Engineer: The target is a cupredoxin domain-containing protein from Sphingomonadaceae, and the site is a patch made mostly of loops. The binder is a nanobody, numbered sequentially rather than by an antibody scheme.

Target: MAWSRAIAHVSVAAVLFAVTGEAAGESVSGRQSRTFTIVIDKMAFGSASPDLRVGDAVVWINRDLFRHTATALDKSFDVDLEPGKSARITLTRPGVIAFVCRYHPGMKGKLQVHERR

Starting nanobody: QVQLQESGGGLVQAGGSLRLSCAASGHTGSIYQAGWFRQAPGKEREFVGAIMLSDGGTSYADSVKDRFTISRDNAKNTVYLEMNNLKPEDTAVYYCAARVVVPVGRGPRVSDRYWGQGTQVTVSS

Here is the predicted structure of the unmutated complex.
Amino acid sequence: MAWSRAIAHVSVAAVLFAVTGEAAGESVSGRQSRTFTIVIDKMAFGSASPDLRVGDAVVWINRDLFRHTATALDKSFDVDLEPGKSARITLTRPGVIAFVCRYHPGMKGKLQVHERR
Amino acid sequence: QVQLQESGGGLVQAGGSLRLSCAASGHTGSIYQAGWFRQAPGKEREFVGAIMLSDGGTSYADSVKDRFTISRDNAKNTVYLEMNNLKPEDTAVYYCAARVVVPVGRGPRVSDRYWGQGTQVTVSS
């Protein structure tokens, strides 16, 4: 059976309780994780959200008819997308993460990833 | 709106060659990328190769690199797939695809991708 690889801490089992209390104390990254999309089109990476944090997911979507990668220079992610395909990663490192397409060196971008808080 | 029609498929012995054509009609000036995909029985459609119409740059799947060549004839609005040293595993329906520029300021998203109906290539051993 297919299972979600993204495993983010999407264990929102507690979500069934409509209790008034919010989680006391510190937030767990999986409970506040958000998903952002970056579209690859016209030989360029789309803009990244300025609000990315460790624990967030990024879905890369390749709308070109060219194969592209989004490959972090620090090796924290590497997705290889045939035309029309998409892939999801979870951000694990804070800071500015430069990335490129390995097939088209002029295609590059940066993610600004804030610490989880 | 763009229409794509593939031709040139057929039966060929292993080691042989075929050239497929993809003729475009309609709003062909809006096409900026064209490509070839294939689907063998029981398999998902897979990327074969593509060409950027502005500069002629090409990209190929690893499985066909060095055997297949994409070219274009802009005057005829046609993209070609030249397939050499064909193998039984190249047997598939081959589809042409095109990406088009959608004019800025158009409302809801309209299709920016078009497909042909496919042409069968069969490689006998």

Analyst: All structures and binding effects here are computed predictions, with no experiment behind them. Each round is compared with the reference, the best design so far.

Engineer: What does the swap Arg99Val in CDR3 do?

Analyst: It is expected to hurt. Arg99 forms salt bridges with the target's Asp41 and Asp64, hydrogen-bonds to its Arg63 backbone and rests against its Leu65. The variant has no reliable pose, but short, neutral valine cannot supply those polar links.

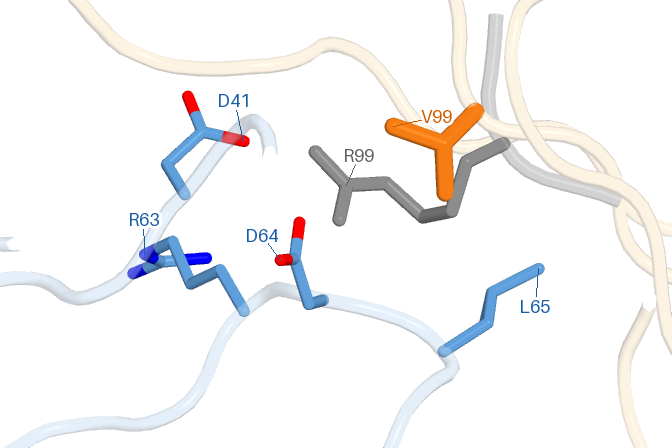
Arg99Val, with the old side chain gray, the new one orange, and target Asp41, Arg63, Asp64 and Leu65 blue. The close-ups each come from a single predicted structure, whose polar contacts are dashed; the text follows the consensus of the predictions, so the two can differ.

Engineer: And Gln33Asn in CDR1 with Thr58Leu in CDR2?

Analyst: The modelled interaction gets much weaker. Gln33 hydrogen-bonds to target Asp64 and the Leu65 backbone, while Thr58 only grazes target Phe66. The shorter asparagine may not reach, though the pose is uncertain and either swap could be responsible.

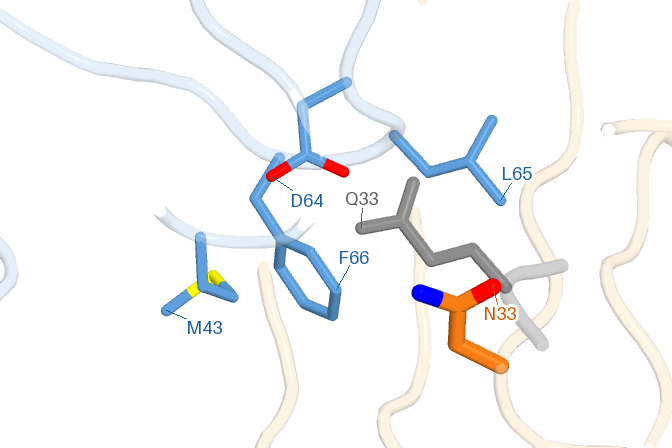
Gln33Asn beside target Met43, Asp64, Leu65 and Phe66.

Engineer: What about Tyr32Arg in CDR1 with Asp112Ser in CDR3?

Analyst: That pair is predicted to impair binding. Tyr32 hydrogen-bonds to target Asp41 and lies against Lys42; Asp112 pairs with target Arg63. The new contacts are unclear, but added positive charge may sit badly near that lysine and arginine.

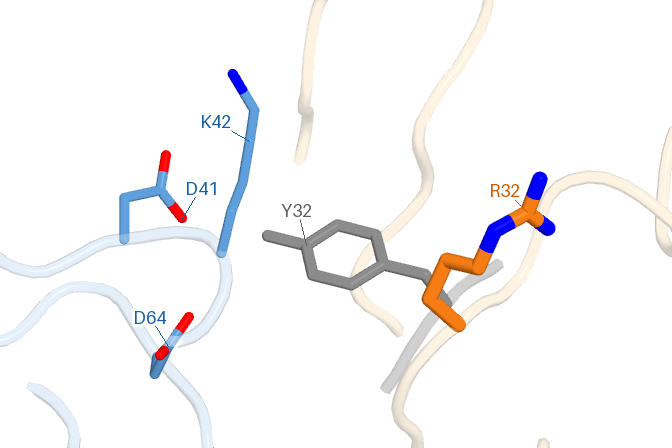
Tyr32Arg beside target Asp41, Lys42 and Asp64.

Engineer: How do Gln33Pro and Asp112Trp fare together?

Analyst: They are expected to hurt badly, and no dependable pose emerges. Proline lacks glutamine's hydrogen-bonding amide, and tryptophan cannot keep the salt bridge to target Arg63. Both losses may matter.

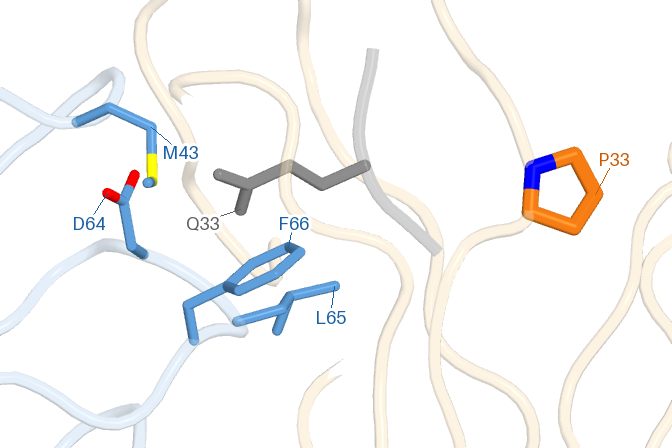
Gln33Pro laid onto the earlier pose, with target Met43, Asp64, Leu65 and Phe66.

Engineer: And Ala50Thr, in CDR2?

Analyst: The variant is predicted to bind far more weakly. Ala50 nestles against target Leu65 and Phe66. Threonine's placement is unresolved, but its branched, polar side chain probably crowds this hydrophobic contact.

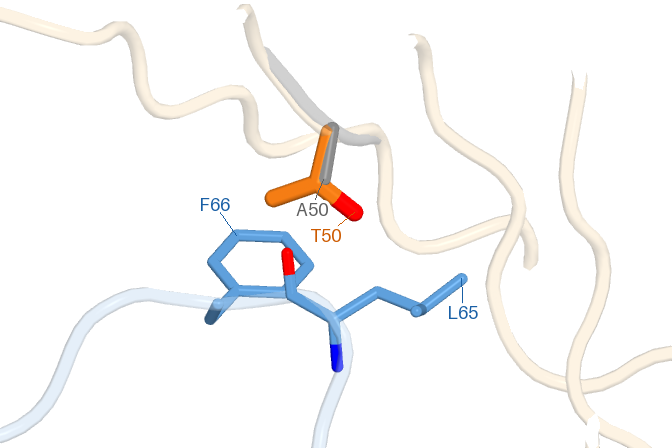
Ala50Thr laid onto the earlier pose, with target Leu65 and Phe66.

Engineer: What of Gly35Arg in CDR1 with Arg113Asn in CDR3?

Analyst: The modelled interaction weakens sharply, leaving no clear pose. Gly35 brushes target Leu65, so arginine may not fit there. Asparagine may also miss the hydrogen bond from Arg113 to the target's Arg63 backbone.

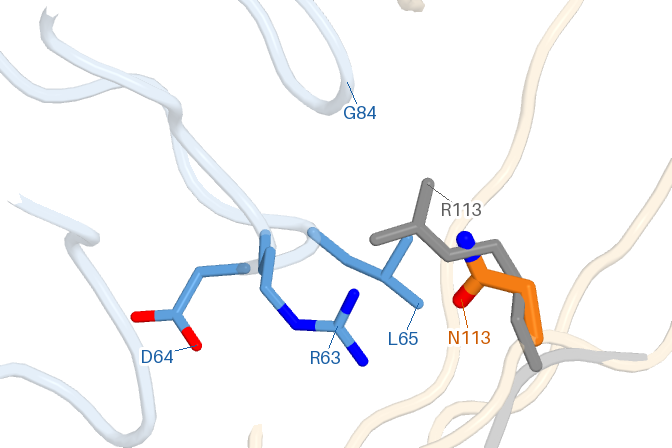
Arg113Asn laid onto the earlier pose, with target Arg63, Asp64, Leu65 and Gly84.

Engineer: And Arg113Gly alone?

Analyst: It is predicted to impair binding. Glycine removes the side chain beside the target's Arg63 backbone and makes the loop more flexible. Either could cost something, but there is no trustworthy pose to tell.

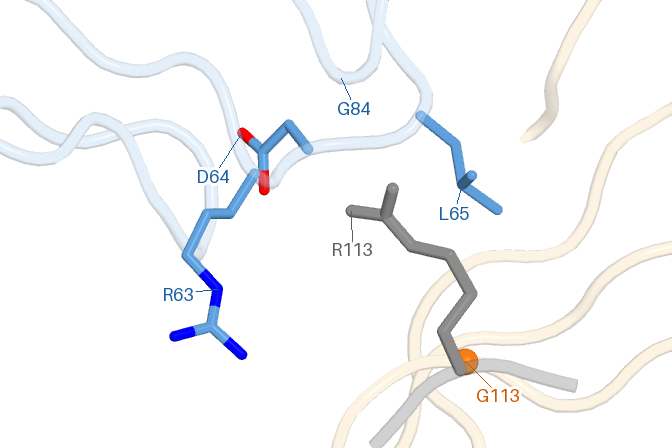
Arg113Gly beside target Arg63, Asp64, Leu65 and Gly84.

Engineer: What happens with Arg99Phe?

Analyst: It is expected to hurt greatly. The ring's position is uncertain, but it cannot pair with target Asp41 and Asp64, which suggests that bulk is no substitute for arginine's charge.

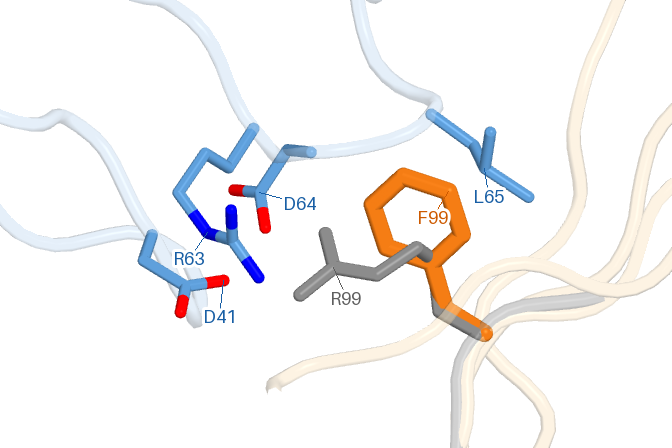
Arg99Phe laid onto the earlier pose, with target Asp41, Arg63, Asp64 and Leu65.

Engineer: How about Thr28Ile in CDR1 with Met52Leu in CDR2?

Analyst: Predicted binding is about the same, so neither is kept. Position 28 makes no lasting contact either way. Leu52 meets target Met43 and Phe66 as methionine does, consistent with their similar hydrophobic character. Elsewhere, Tyr32 loses its hydrogen bond to target Asp41.

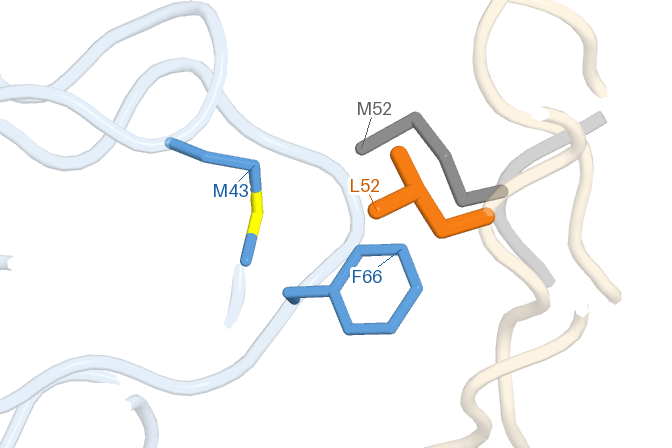
Met52Leu beside target Met43 and Phe66.

Engineer: And the round with Thr58Trp and Arg99Trp?

Analyst: That design is predicted to bind much more weakly, and cannot be placed reliably. Losing the salt bridges from Arg99 is a likely cause, though a large ring near target Phe66 could contribute.

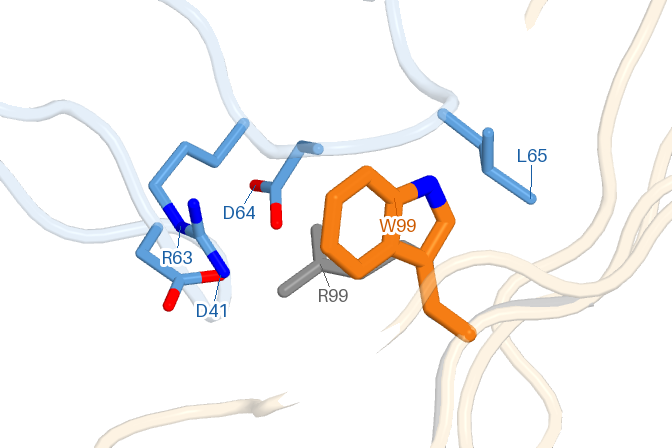
Arg99Trp laid onto the earlier pose, with target Asp41, Arg63, Asp64 and Leu65.

Engineer: What about Ala50Val, with Arg109Tyr in CDR3?

Analyst: These are predicted to impair binding severely, with no settled pose. Arg109 has no stable target contact, whereas valine, branched like threonine, may crowd target Leu65 and Phe66. That points to size at position 50 without isolating it.

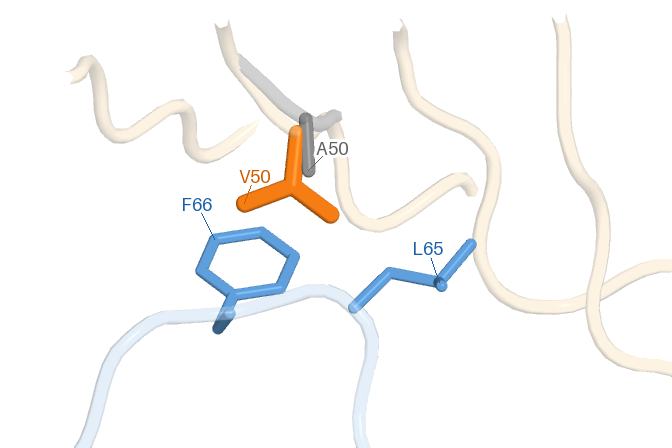
Ala50Val laid onto the earlier pose, with target Leu65 and Phe66.

Engineer: And Gly57Ser in CDR2 with Arg99Glu?

Analyst: The modelled interaction gets far weaker. Gly57 only skims target Phe66. The new arrangement is uncertain, but target Asp41 and Asp64, which attract arginine, would plausibly repel glutamate.

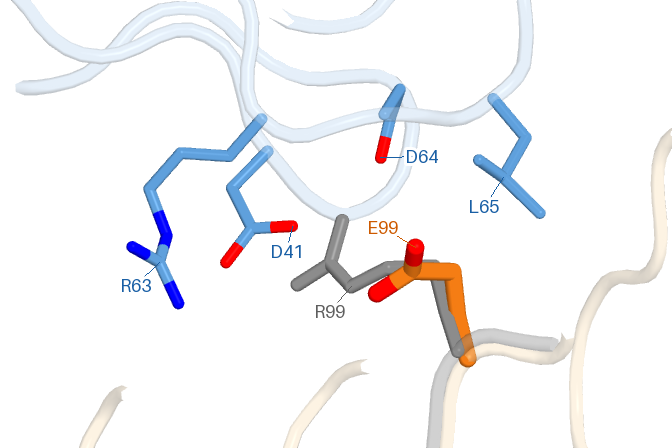
Arg99Glu laid onto the earlier pose, with target Asp41, Arg63, Asp64 and Leu65.

Engineer: And Gly57Ser with Gly29Leu in CDR1?

Analyst: This pair is expected to help, and both swaps enter the reference. Position 29 still has no steady contact, Ser57 skims target Phe66 as glycine does, and Tyr32 loses its hydrogen bond to target Asp41. The contacts do not explain the gain. Replacing glycines may stiffen the loops, but neither swap can be credited alone.

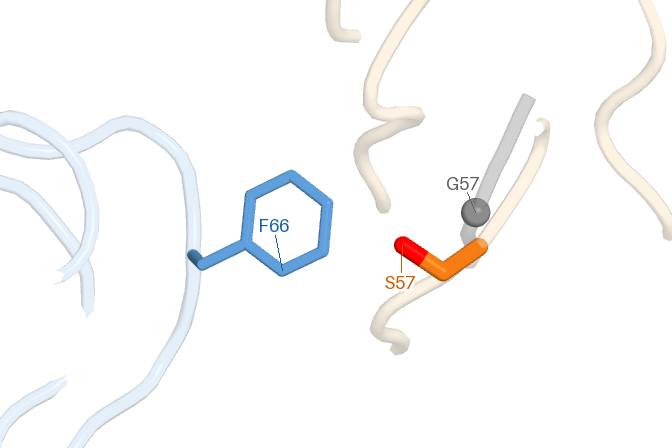
Gly57Ser beside target Phe66.

Engineer: What does Val110Ile in CDR3 do?

Analyst: The modelled interaction is essentially unchanged, and valine stays. Neither side chain holds a contact with the target, so the extra carbon presumably has little to act on.

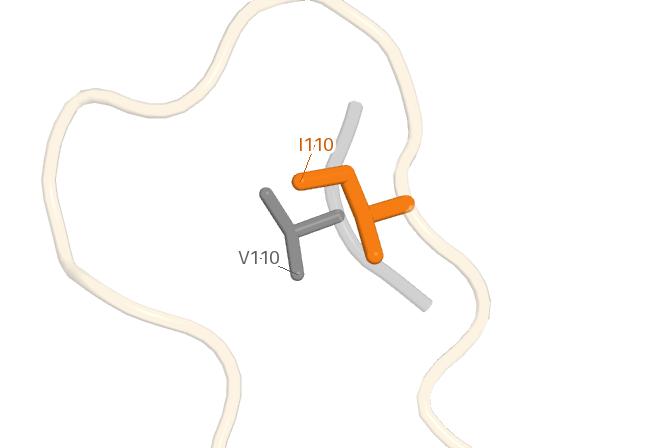
Val110Ile, with no target residue close enough to draw.

Engineer: How does Arg113Pro fare?

Analyst: The design is predicted to bind far more tightly and becomes the reference. Arg113 hydrogen-bonds to the target's Arg63 backbone but sits near that residue's positive charge; proline instead rests against target Leu65. Val110 now meets target Lys42, while Ala50 loses contact with target Leu65, and Met52 with target Met43. Glycine also removes the charge yet is expected to hurt in the starting design, so proline's packing and rigidity are likelier reasons than relief of repulsion alone.

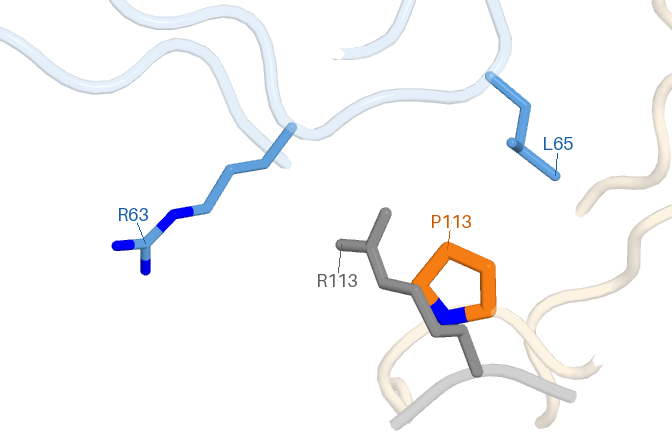
Arg113Pro beside target Arg63 and Leu65.

Engineer: And Val110Ile on this reference?

Analyst: Here it is predicted to impair binding. Valine now lies against target Lys42, which isoleucine hardly reaches despite being larger. A previously neutral swap seems to matter once its position joins the interface.

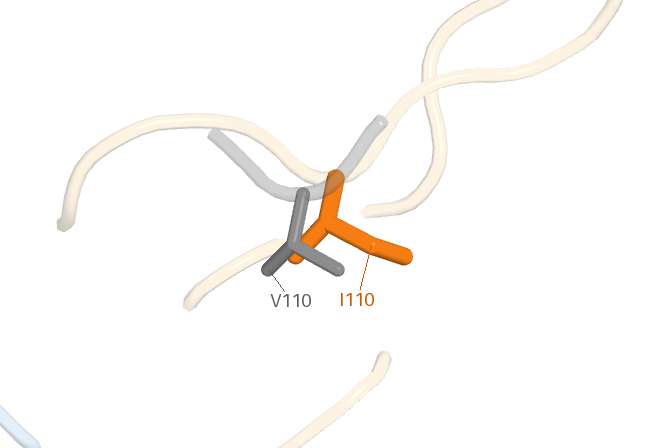
Val110Ile with the old binder laid onto the new pose and no target residue close enough to draw.

Engineer: Which design is best overall?

Analyst: The one carrying Gly29Leu, Gly57Ser and Arg113Pro. It is predicted to bind far more tightly than the start, with moderate confidence in its interface.

Final nanobody: QVQLQESGGGLVQAGGSLRLSCAASGHTLSIYQAGWFRQAPGKEREFVGAIMLSDGSTSYADSVKDRFTISRDNAKNTVYLEMNNLKPEDTAVYYCAARVVVPVGRGPRVSDPYWGQGTQVTVSS

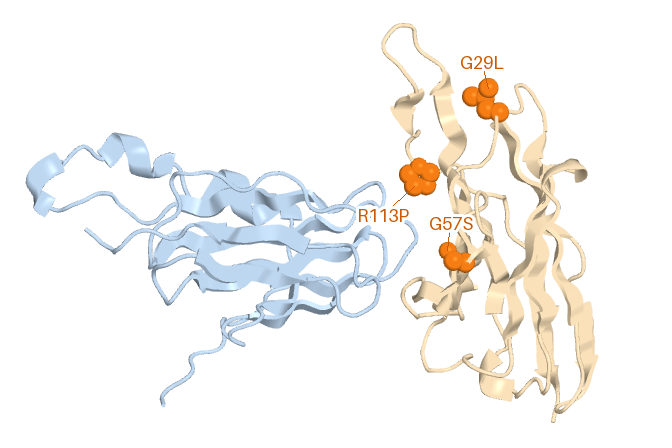
The final complex, with the target pale blue, the binder pale orange and the changed side chains as orange spheres.

Engineer: So what does this target want from a binder?

Analyst: The predictions favor close packing around its Leu65 and Phe66, surrounded by complementary charges. On the binder, Gln33 contacts both and hydrogen-bonds to the target backbone. Phe37, Ala97 and Pro113 cover the leucine; Ala50, Met52 and Ser59 cover the phenylalanine. Arg99 pairs with target Asp41 and Asp64. In the framework, Phe37 and Phe47 meet target Pro83, while Glu44 and Asp62 pair with target Lys85 and Arg67 respectively, though no swap tests these.

The favored choices are arginine at 99, glutamine at 33, small alanine at 50, a hydrophobic side chain at 52, and proline at 113 with valine at 110. The predictions argue against hydrophobic or acidic replacements at 99, branching at 50 and glycine at 113. Shortening Gln33 or enlarging Gly35 also looks risky, though that evidence comes only from paired swaps.